Scientist: A leucine on one strand of our target, the minor tail protein from Caudoviricetes, sits at the heart of this site.

The target sequence is: MDLNGRFPKLLDGDSVYTVKEYSEKMSDALVAELGSIGEPWQKLTLLNGWVDYVGGGGYKTGLWARKVSDNVQISGMIKNGQTGVALAVLPPELRPPYAAMYPAIAAAASAGVVVNDTGNISYLFGPAAPAYLNMTLFIPLV

The starting minibinder, our first template, is: SPNYSLDDYPKVTDDQVKELIRDLAPNATDEEIDAMFNQLSPEQKISAKKAVILVMARKAAAQ

This is the structural model for those sequences.
């Protein structure tokens, strides 16, 4: 978060703020910055047998992605799909510049996914066709 | 019936796991593929070898 130039200085242009005016301008600038932290969630189209989890429990079902500052946030709970092939593809603006492996939980076991620079998200290891695959990832876009 | 069993994971080589990782990350360098492989615990390597068998079985069924 770059706060330089977004927060008012005590002197702004040709005027000197009162303490109340400065406090209000600082509060407004902070609220605006916090409100721009994350873009709206986009629901990803699931591939290769992956479908939304439908088990209840208050989980975020389906798989969702959004840009947050210089990161992509990926979150959700899906099930039943194929190992070793893409489960979803990130839109171009949400694709990281390098591939990496990330932890997940599948059917109460340790699992892993790969998110690559073409936006493919793939299930690398864990139980086959799991009753659920749950992930919460925060991946740098830089 | 195909001769693919998950109990055959000990026959899967480390290089076959790296080939799977490369399929999932086709623009990764050899060093990056090695790094992803070397981050796997012994138990995660077993699971990844089972993943190789699943992928091979799927490819064989598609022929």

How do they meet?

Colleague: That target leucine, Leu124, lies against the binder's first helix. The second helix covers target Ala100 and Met101, while the third reaches Phe125 and the loop from Gln82 to Val85. All structures and binding effects here are computed, and none has been checked by experiment.

Scientist: What happens on changing binder methionine 36 to phenylalanine, in the second helix?

Colleague: It is predicted to be very harmful. Met36 rests against target Ala100 and Met101, whereas the variant has no reliable placement on the target. A rigid ring may not fit where a flexible chain does.

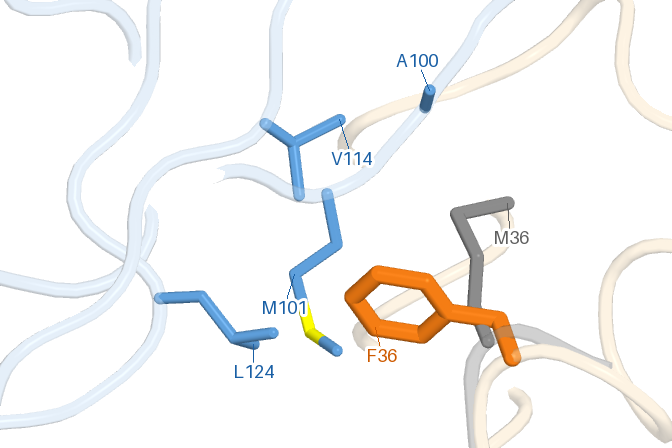
Methionine 36 to phenylalanine, overlaid on the template's pose, with the old side chain gray, the new one orange, and target Ala100, Met101, Val114 and Leu124 blue. Dashes in these pictures mark polar contacts in a single prediction; the text counts only contacts that most of the models share.

Scientist: And isoleucine 21 to glutamate, in the first helix?

Colleague: Predicted affinity is much lower. Ile21 makes a hydrophobic contact with target Leu124, and with glutamate the docking becomes uncertain. A charge against that nonpolar side chain is probably costly.

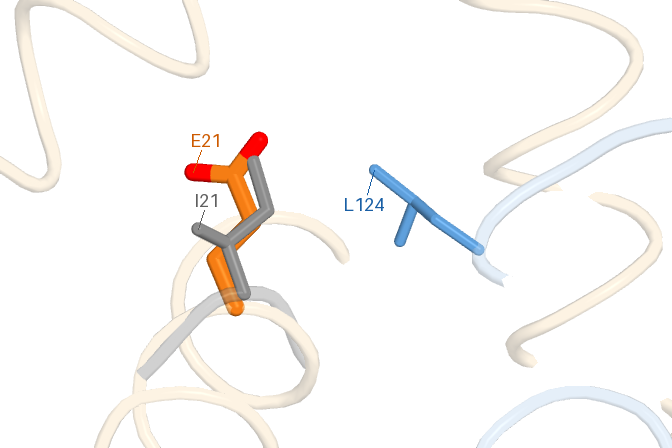
Isoleucine 21 to glutamate, beside target Leu124.

Scientist: What about methionine 36 to isoleucine?

Colleague: The calculation strongly disfavors it. The contacts with target Ala100 and Met101 give way to an uncertain arrangement. Isoleucine is hydrophobic too, but shorter and branched near the backbone, so shape seems to matter.

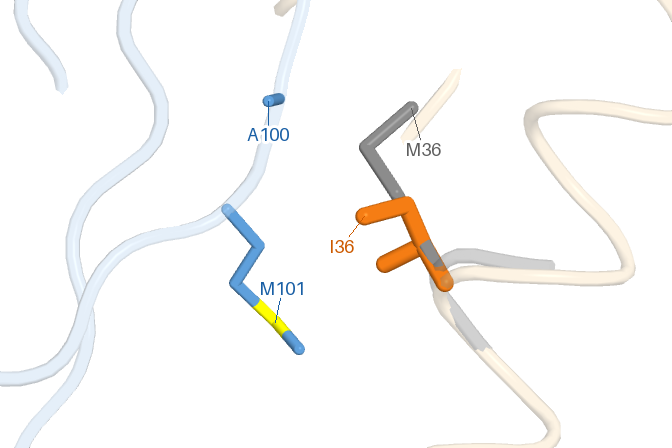
Methionine 36 to isoleucine, overlaid on the template's pose near target Ala100 and Met101.

Scientist: How does leucine 24 to phenylalanine fare, in the first helix?

Colleague: It is expected to hurt badly. Leu24 nestles among target Gly84, Val114, Ser122 and Leu124, with its backbone hydrogen-bonded to Asn116. The variant cannot be placed with confidence, perhaps because the ring crowds that space.

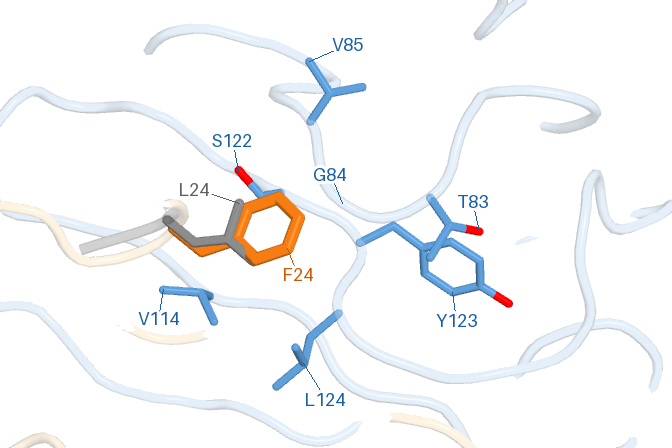
Leucine 24 to phenylalanine, overlaid on the template's pose among target Gly84, Val114, Ser122 and Leu124.

Scientist: And leucine 20 to histidine, in the same helix?

Colleague: Predicted affinity is much higher. Leu20 simply leans on target Leu124; histidine keeps that contact and adds a hydrogen bond to the Leu124 backbone. Pairing with a strand's backbone plausibly fixes the helix in place, outweighing a lost contact between binder Val55 and target Gly84. This variant becomes the template.

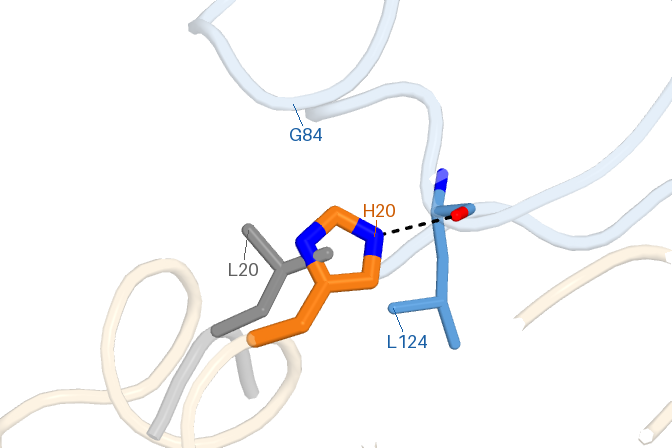
Leucine 20 to histidine, with target Gly84 and Leu124.

Scientist: On that template, what does leucine 24 to methionine do?

Colleague: By the model, the variant is far less likely to bind. Leucine's seat among target Gly84, Val114, Ser122 and Leu124 has no dependable counterpart. A longer, unbranched chain may fill the space less snugly.

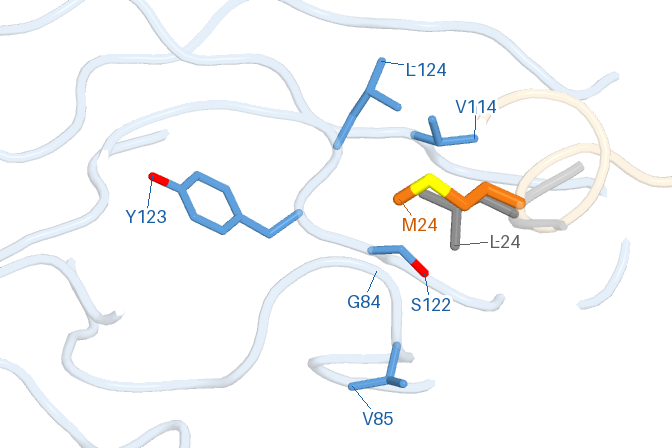
Leucine 24 to methionine, among target Gly84, Val114, Ser122 and Leu124.

Scientist: What of alanine 25 to leucine, in the loop after the first helix?

Colleague: It is predicted to be harmful. Alanine only grazes target Ala99, Val114 and Asn116, while leucine presses against them. Binder Ala51 also gains contact with target Phe125, but binder Asn27 stops resting on Asp117. The added bulk may shift the loop, so more contact need not mean a better fit.

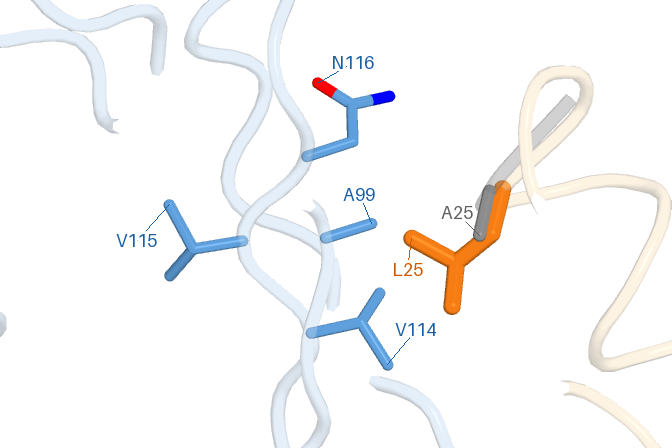
Alanine 25 to leucine, with target Ala99, Val114, Val115 and Asn116.

Scientist: And histidine 20 to isoleucine?

Colleague: That is expected to hurt greatly. Isoleucine's side chain cannot make histidine's hydrogen bond to the target Leu124 backbone, and no trustworthy complex emerges. With leucine also inferior here, hydrophobic contact alone appears to be a poor substitute.

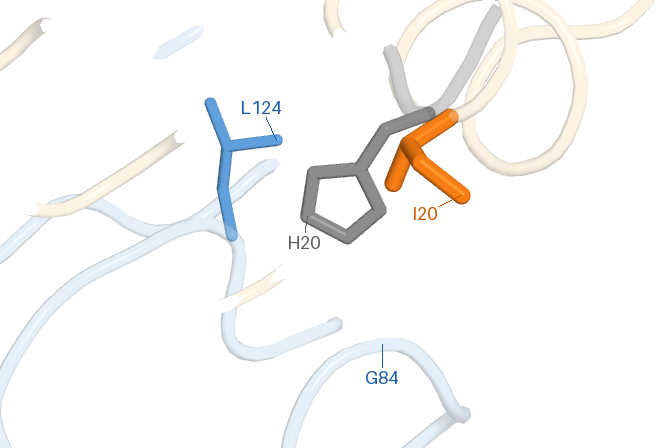
Histidine 20 to isoleucine, overlaid on the template's pose beside target Gly84 and Leu124.

Scientist: With His20 present, how does methionine 36 to phenylalanine fare?

Colleague: It is again strongly disfavored by the calculation. In this template Met36 touches target Ala99, Ala100 and Met101, and the ring leaves the docking unresolved. His20 evidently does not compensate.

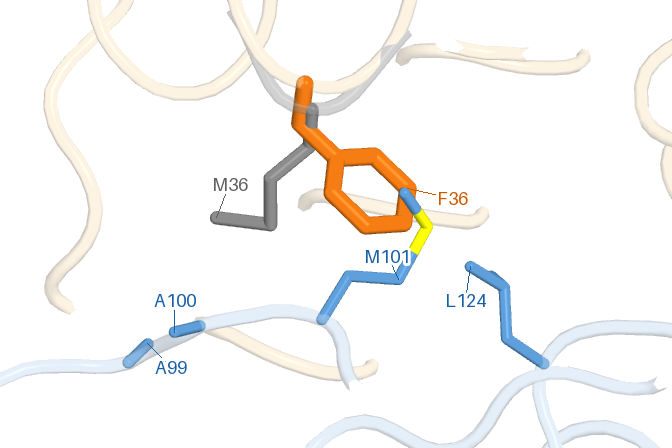
Methionine 36 to phenylalanine, overlaid on the template's pose near target Ala99, Ala100, Met101 and Leu124.

Scientist: What about asparagine 27 to aspartate, in the loop between the first two helices?

Colleague: Predicted affinity is far lower. Asn27 touches and hydrogen-bonds to target Asp117, while the variant has no clear binding mode. Aspartate keeps the size but cannot donate that bond, and the two negative charges probably repel.

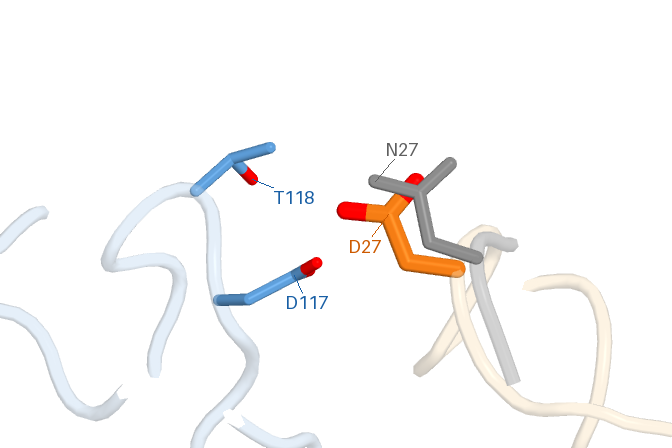
Asparagine 27 to aspartate, overlaid on the template's pose by target Asp117 and Thr118.

Scientist: And arginine 58 to histidine, in the third helix?

Colleague: The model makes binding much less likely. Arg58 hydrogen-bonds to the backbone of target Thr83, and with histidine the binder's position is doubtful. The shorter side chain may be unable to reach that loop.

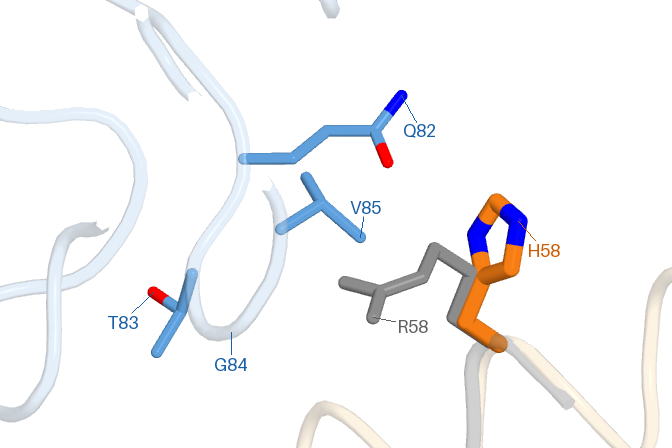
Arginine 58 to histidine, overlaid on the template's pose along target Gln82, Thr83, Gly84 and Val85.

Scientist: What does methionine 36 to glutamine do?

Colleague: It is predicted to be very harmful. No reliable arrangement replaces methionine's contacts with target Ala99, Ala100 and Met101. Glutamine is similar in length but polar; together with phenylalanine and isoleucine, it suggests this patch needs a chain both flexible and nonpolar.

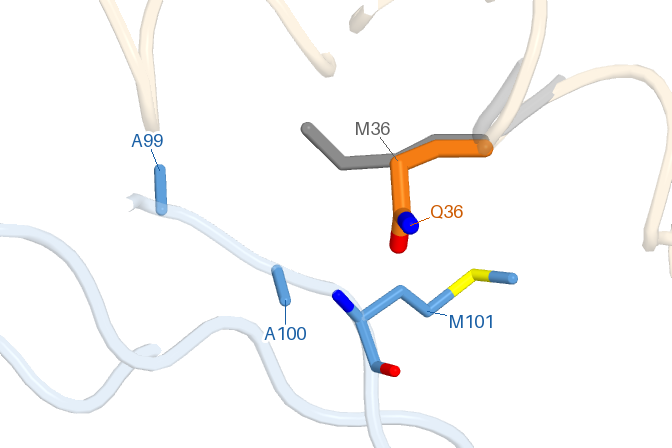
Methionine 36 to glutamine, overlaid on the template's pose near target Ala99, Ala100 and Met101.

Scientist: And leucine 40 to phenylalanine, in the loop before the third helix?

Colleague: The calculation heavily disfavors it. Leu40 lies against target Met101 and Phe125, but the variant finds no convincing fit. Although aromatic rings can stack, there may be too little room for another beside Phe125.

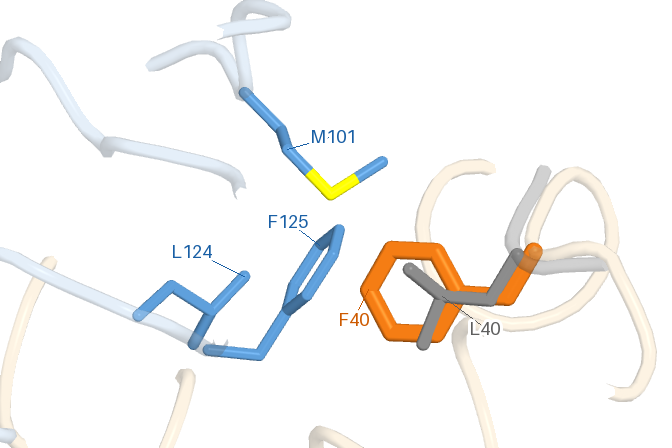
Leucine 40 to phenylalanine, overlaid on the template's pose with target Met101, Leu124 and Phe125.

Scientist: How about leucine 24 to tyrosine?

Colleague: It is expected to hurt severely. Leucine's fit against target Gly84, Val114, Ser122 and Leu124 gives way to uncertain docking. Like phenylalanine, tyrosine is probably too broad for this hollow.

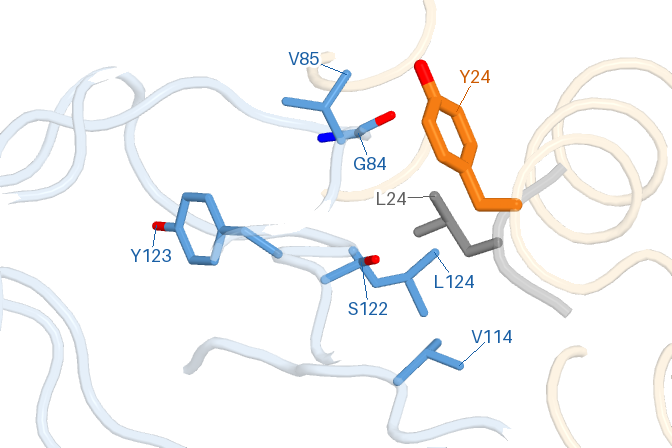
Leucine 24 to tyrosine, overlaid on the template's pose among target Gly84, Val114, Ser122 and Leu124.

Scientist: And proline 26 to valine, in the loop just beyond?

Colleague: Predicted affinity is much lower. Pro26 only brushes target Asn116, yet the variant cannot be docked reliably, so contacts don't explain the result. Proline restricts the backbone and may hold this loop in shape.

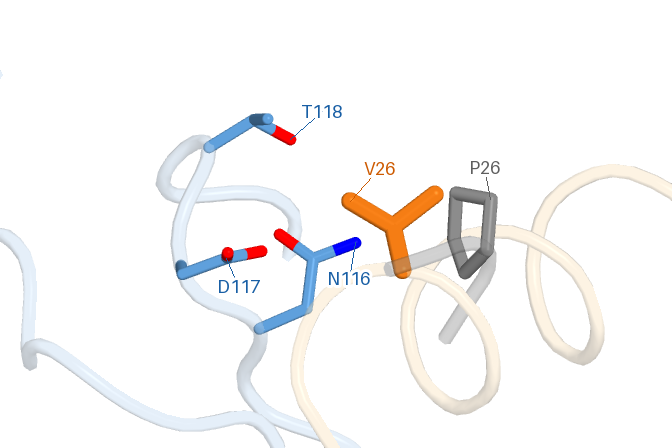
Proline 26 to valine, overlaid on the template's pose near target Asn116, Asp117 and Thr118.

Scientist: What about leucine 54 to valine, in the third helix?

Colleague: It is predicted to be helpful. Both side chains touch target Ala128, but binder Val55 now meets target Thr83, while binder Met36 loses contact with Ala99. The smaller residue may let the helix settle against the Thr83 loop. Val54 joins His20 in the template.

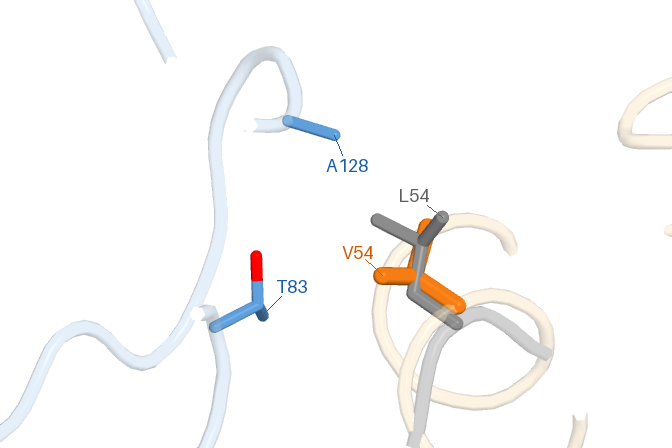
Leucine 54 to valine, with target Thr83 and Ala128.

Scientist: And alanine 48 to threonine, in that same helix?

Colleague: By the model, this variant is far less likely to bind. Ala48 makes only glancing contact with target Phe125, and threonine leaves the complex ill defined. So slight a contact explains little, though a branched, polar residue might crowd the site or weaken the helix.

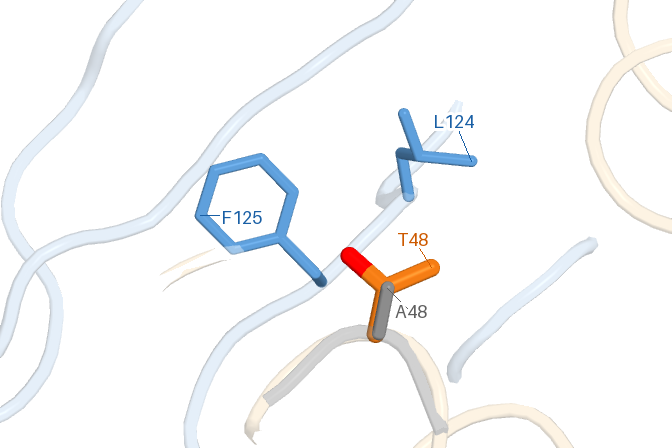
Alanine 48 to threonine, overlaid on the template's pose beside target Leu124 and Phe125.

Scientist: What does leucine 24 to glutamate do?

Colleague: It is strongly disfavored by the calculation. Glutamate keeps leucine's contacts with target Gly84, Val114, Ser122 and Leu124, along with the backbone hydrogen bond to Asn116. It even adds a hydrogen bond to Ser122, and binder Met36 regains target Ala99. Presumably these gains cannot repay the cost of stripping water from a charge in a largely nonpolar hollow.

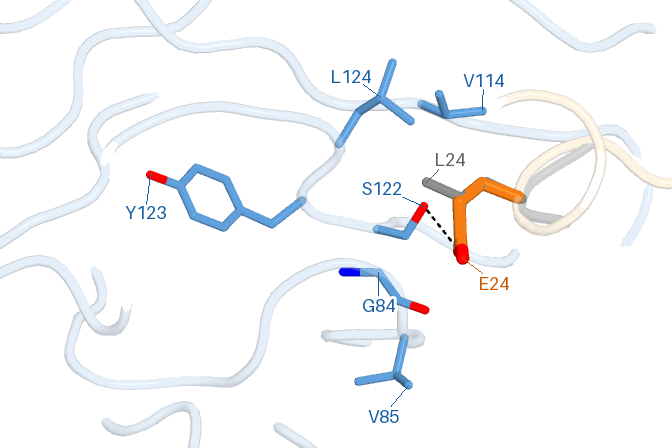
Leucine 24 to glutamate, among target Gly84, Val114, Ser122 and Leu124.

Scientist: And valine 55 to threonine, in the third helix?

Colleague: Predicted affinity is far lower. Valine sits against target Thr83, whereas threonine only skims Thr83 and Gly84. Elsewhere, binder His20 loses both its hydrogen bond and its packing with target Leu124, and binder Leu24 loses Val114. New contacts, from binder Ala25 to target Asn116 and from binder Met36 to Ala99 and Val114, do not compensate. Swapping a methyl for a hydroxyl seems to shift the whole binder.

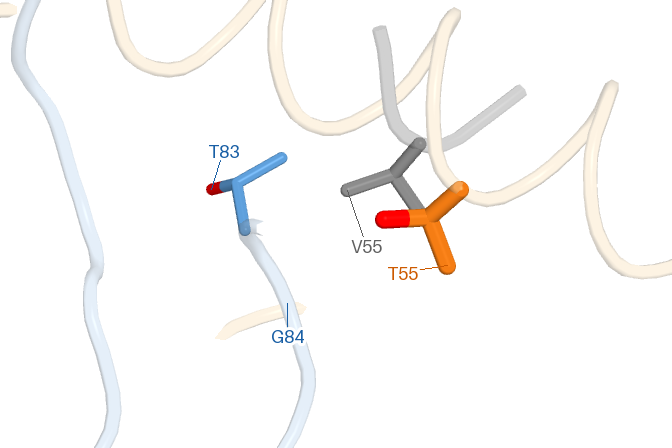
Valine 55 to threonine, with target Thr83 and Gly84.

Scientist: Which design comes out best overall?

Colleague: The one combining leucine 20 to histidine with leucine 54 to valine. Its predicted affinity is much higher than the starting design's, and its interface is modelled with confidence.

Its sequence is: SPNYSLDDYPKVTDDQVKEHIRDLAPNATDEEIDAMFNQLSPEQKISAKKAVIVVMARKAAAQ

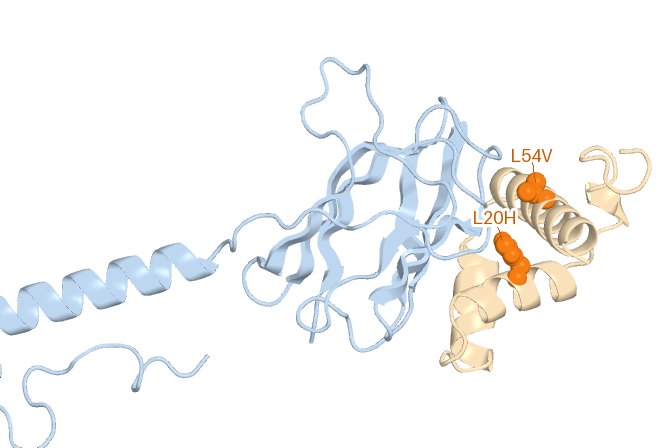
The whole final complex, with the target pale blue, the binder pale orange, and the substituted side chains His20 and Val54 as orange spheres.

Scientist: So what does this target want from a binder?

Colleague: The predictions favor closely fitted nonpolar side chains around target Leu124, Phe125 and Met101. On the binder, that means hydrophobic Ile21, leucines at 24 and 40, and a flexible methionine at 36. Along the third helix, they favor a small Ala48 and compact valines at 54 and 55, the valines facing target Ala128 and Thr83.

They also favor well-placed hydrogen bonds: binder His20 to the target Leu124 backbone, neutral Asn27 to Asp117, and long Arg58 to Gln82 and the Thr83 backbone. Binder Gln44 and Ser47 flank target Phe125 and bond to Ser110 and the Gly126 backbone, respectively, though no substitution probes them.

The calculations argue against aromatic rings at binder positions 24, 36 and 40, negative charges at 21, 24 and 27, polar replacements at 36, 48 and 55, extra bulk at 25, and replacing Pro26. Even mild hydrophobic swaps at 24 and 36 are disfavored, so shape appears to matter as much as chemistry.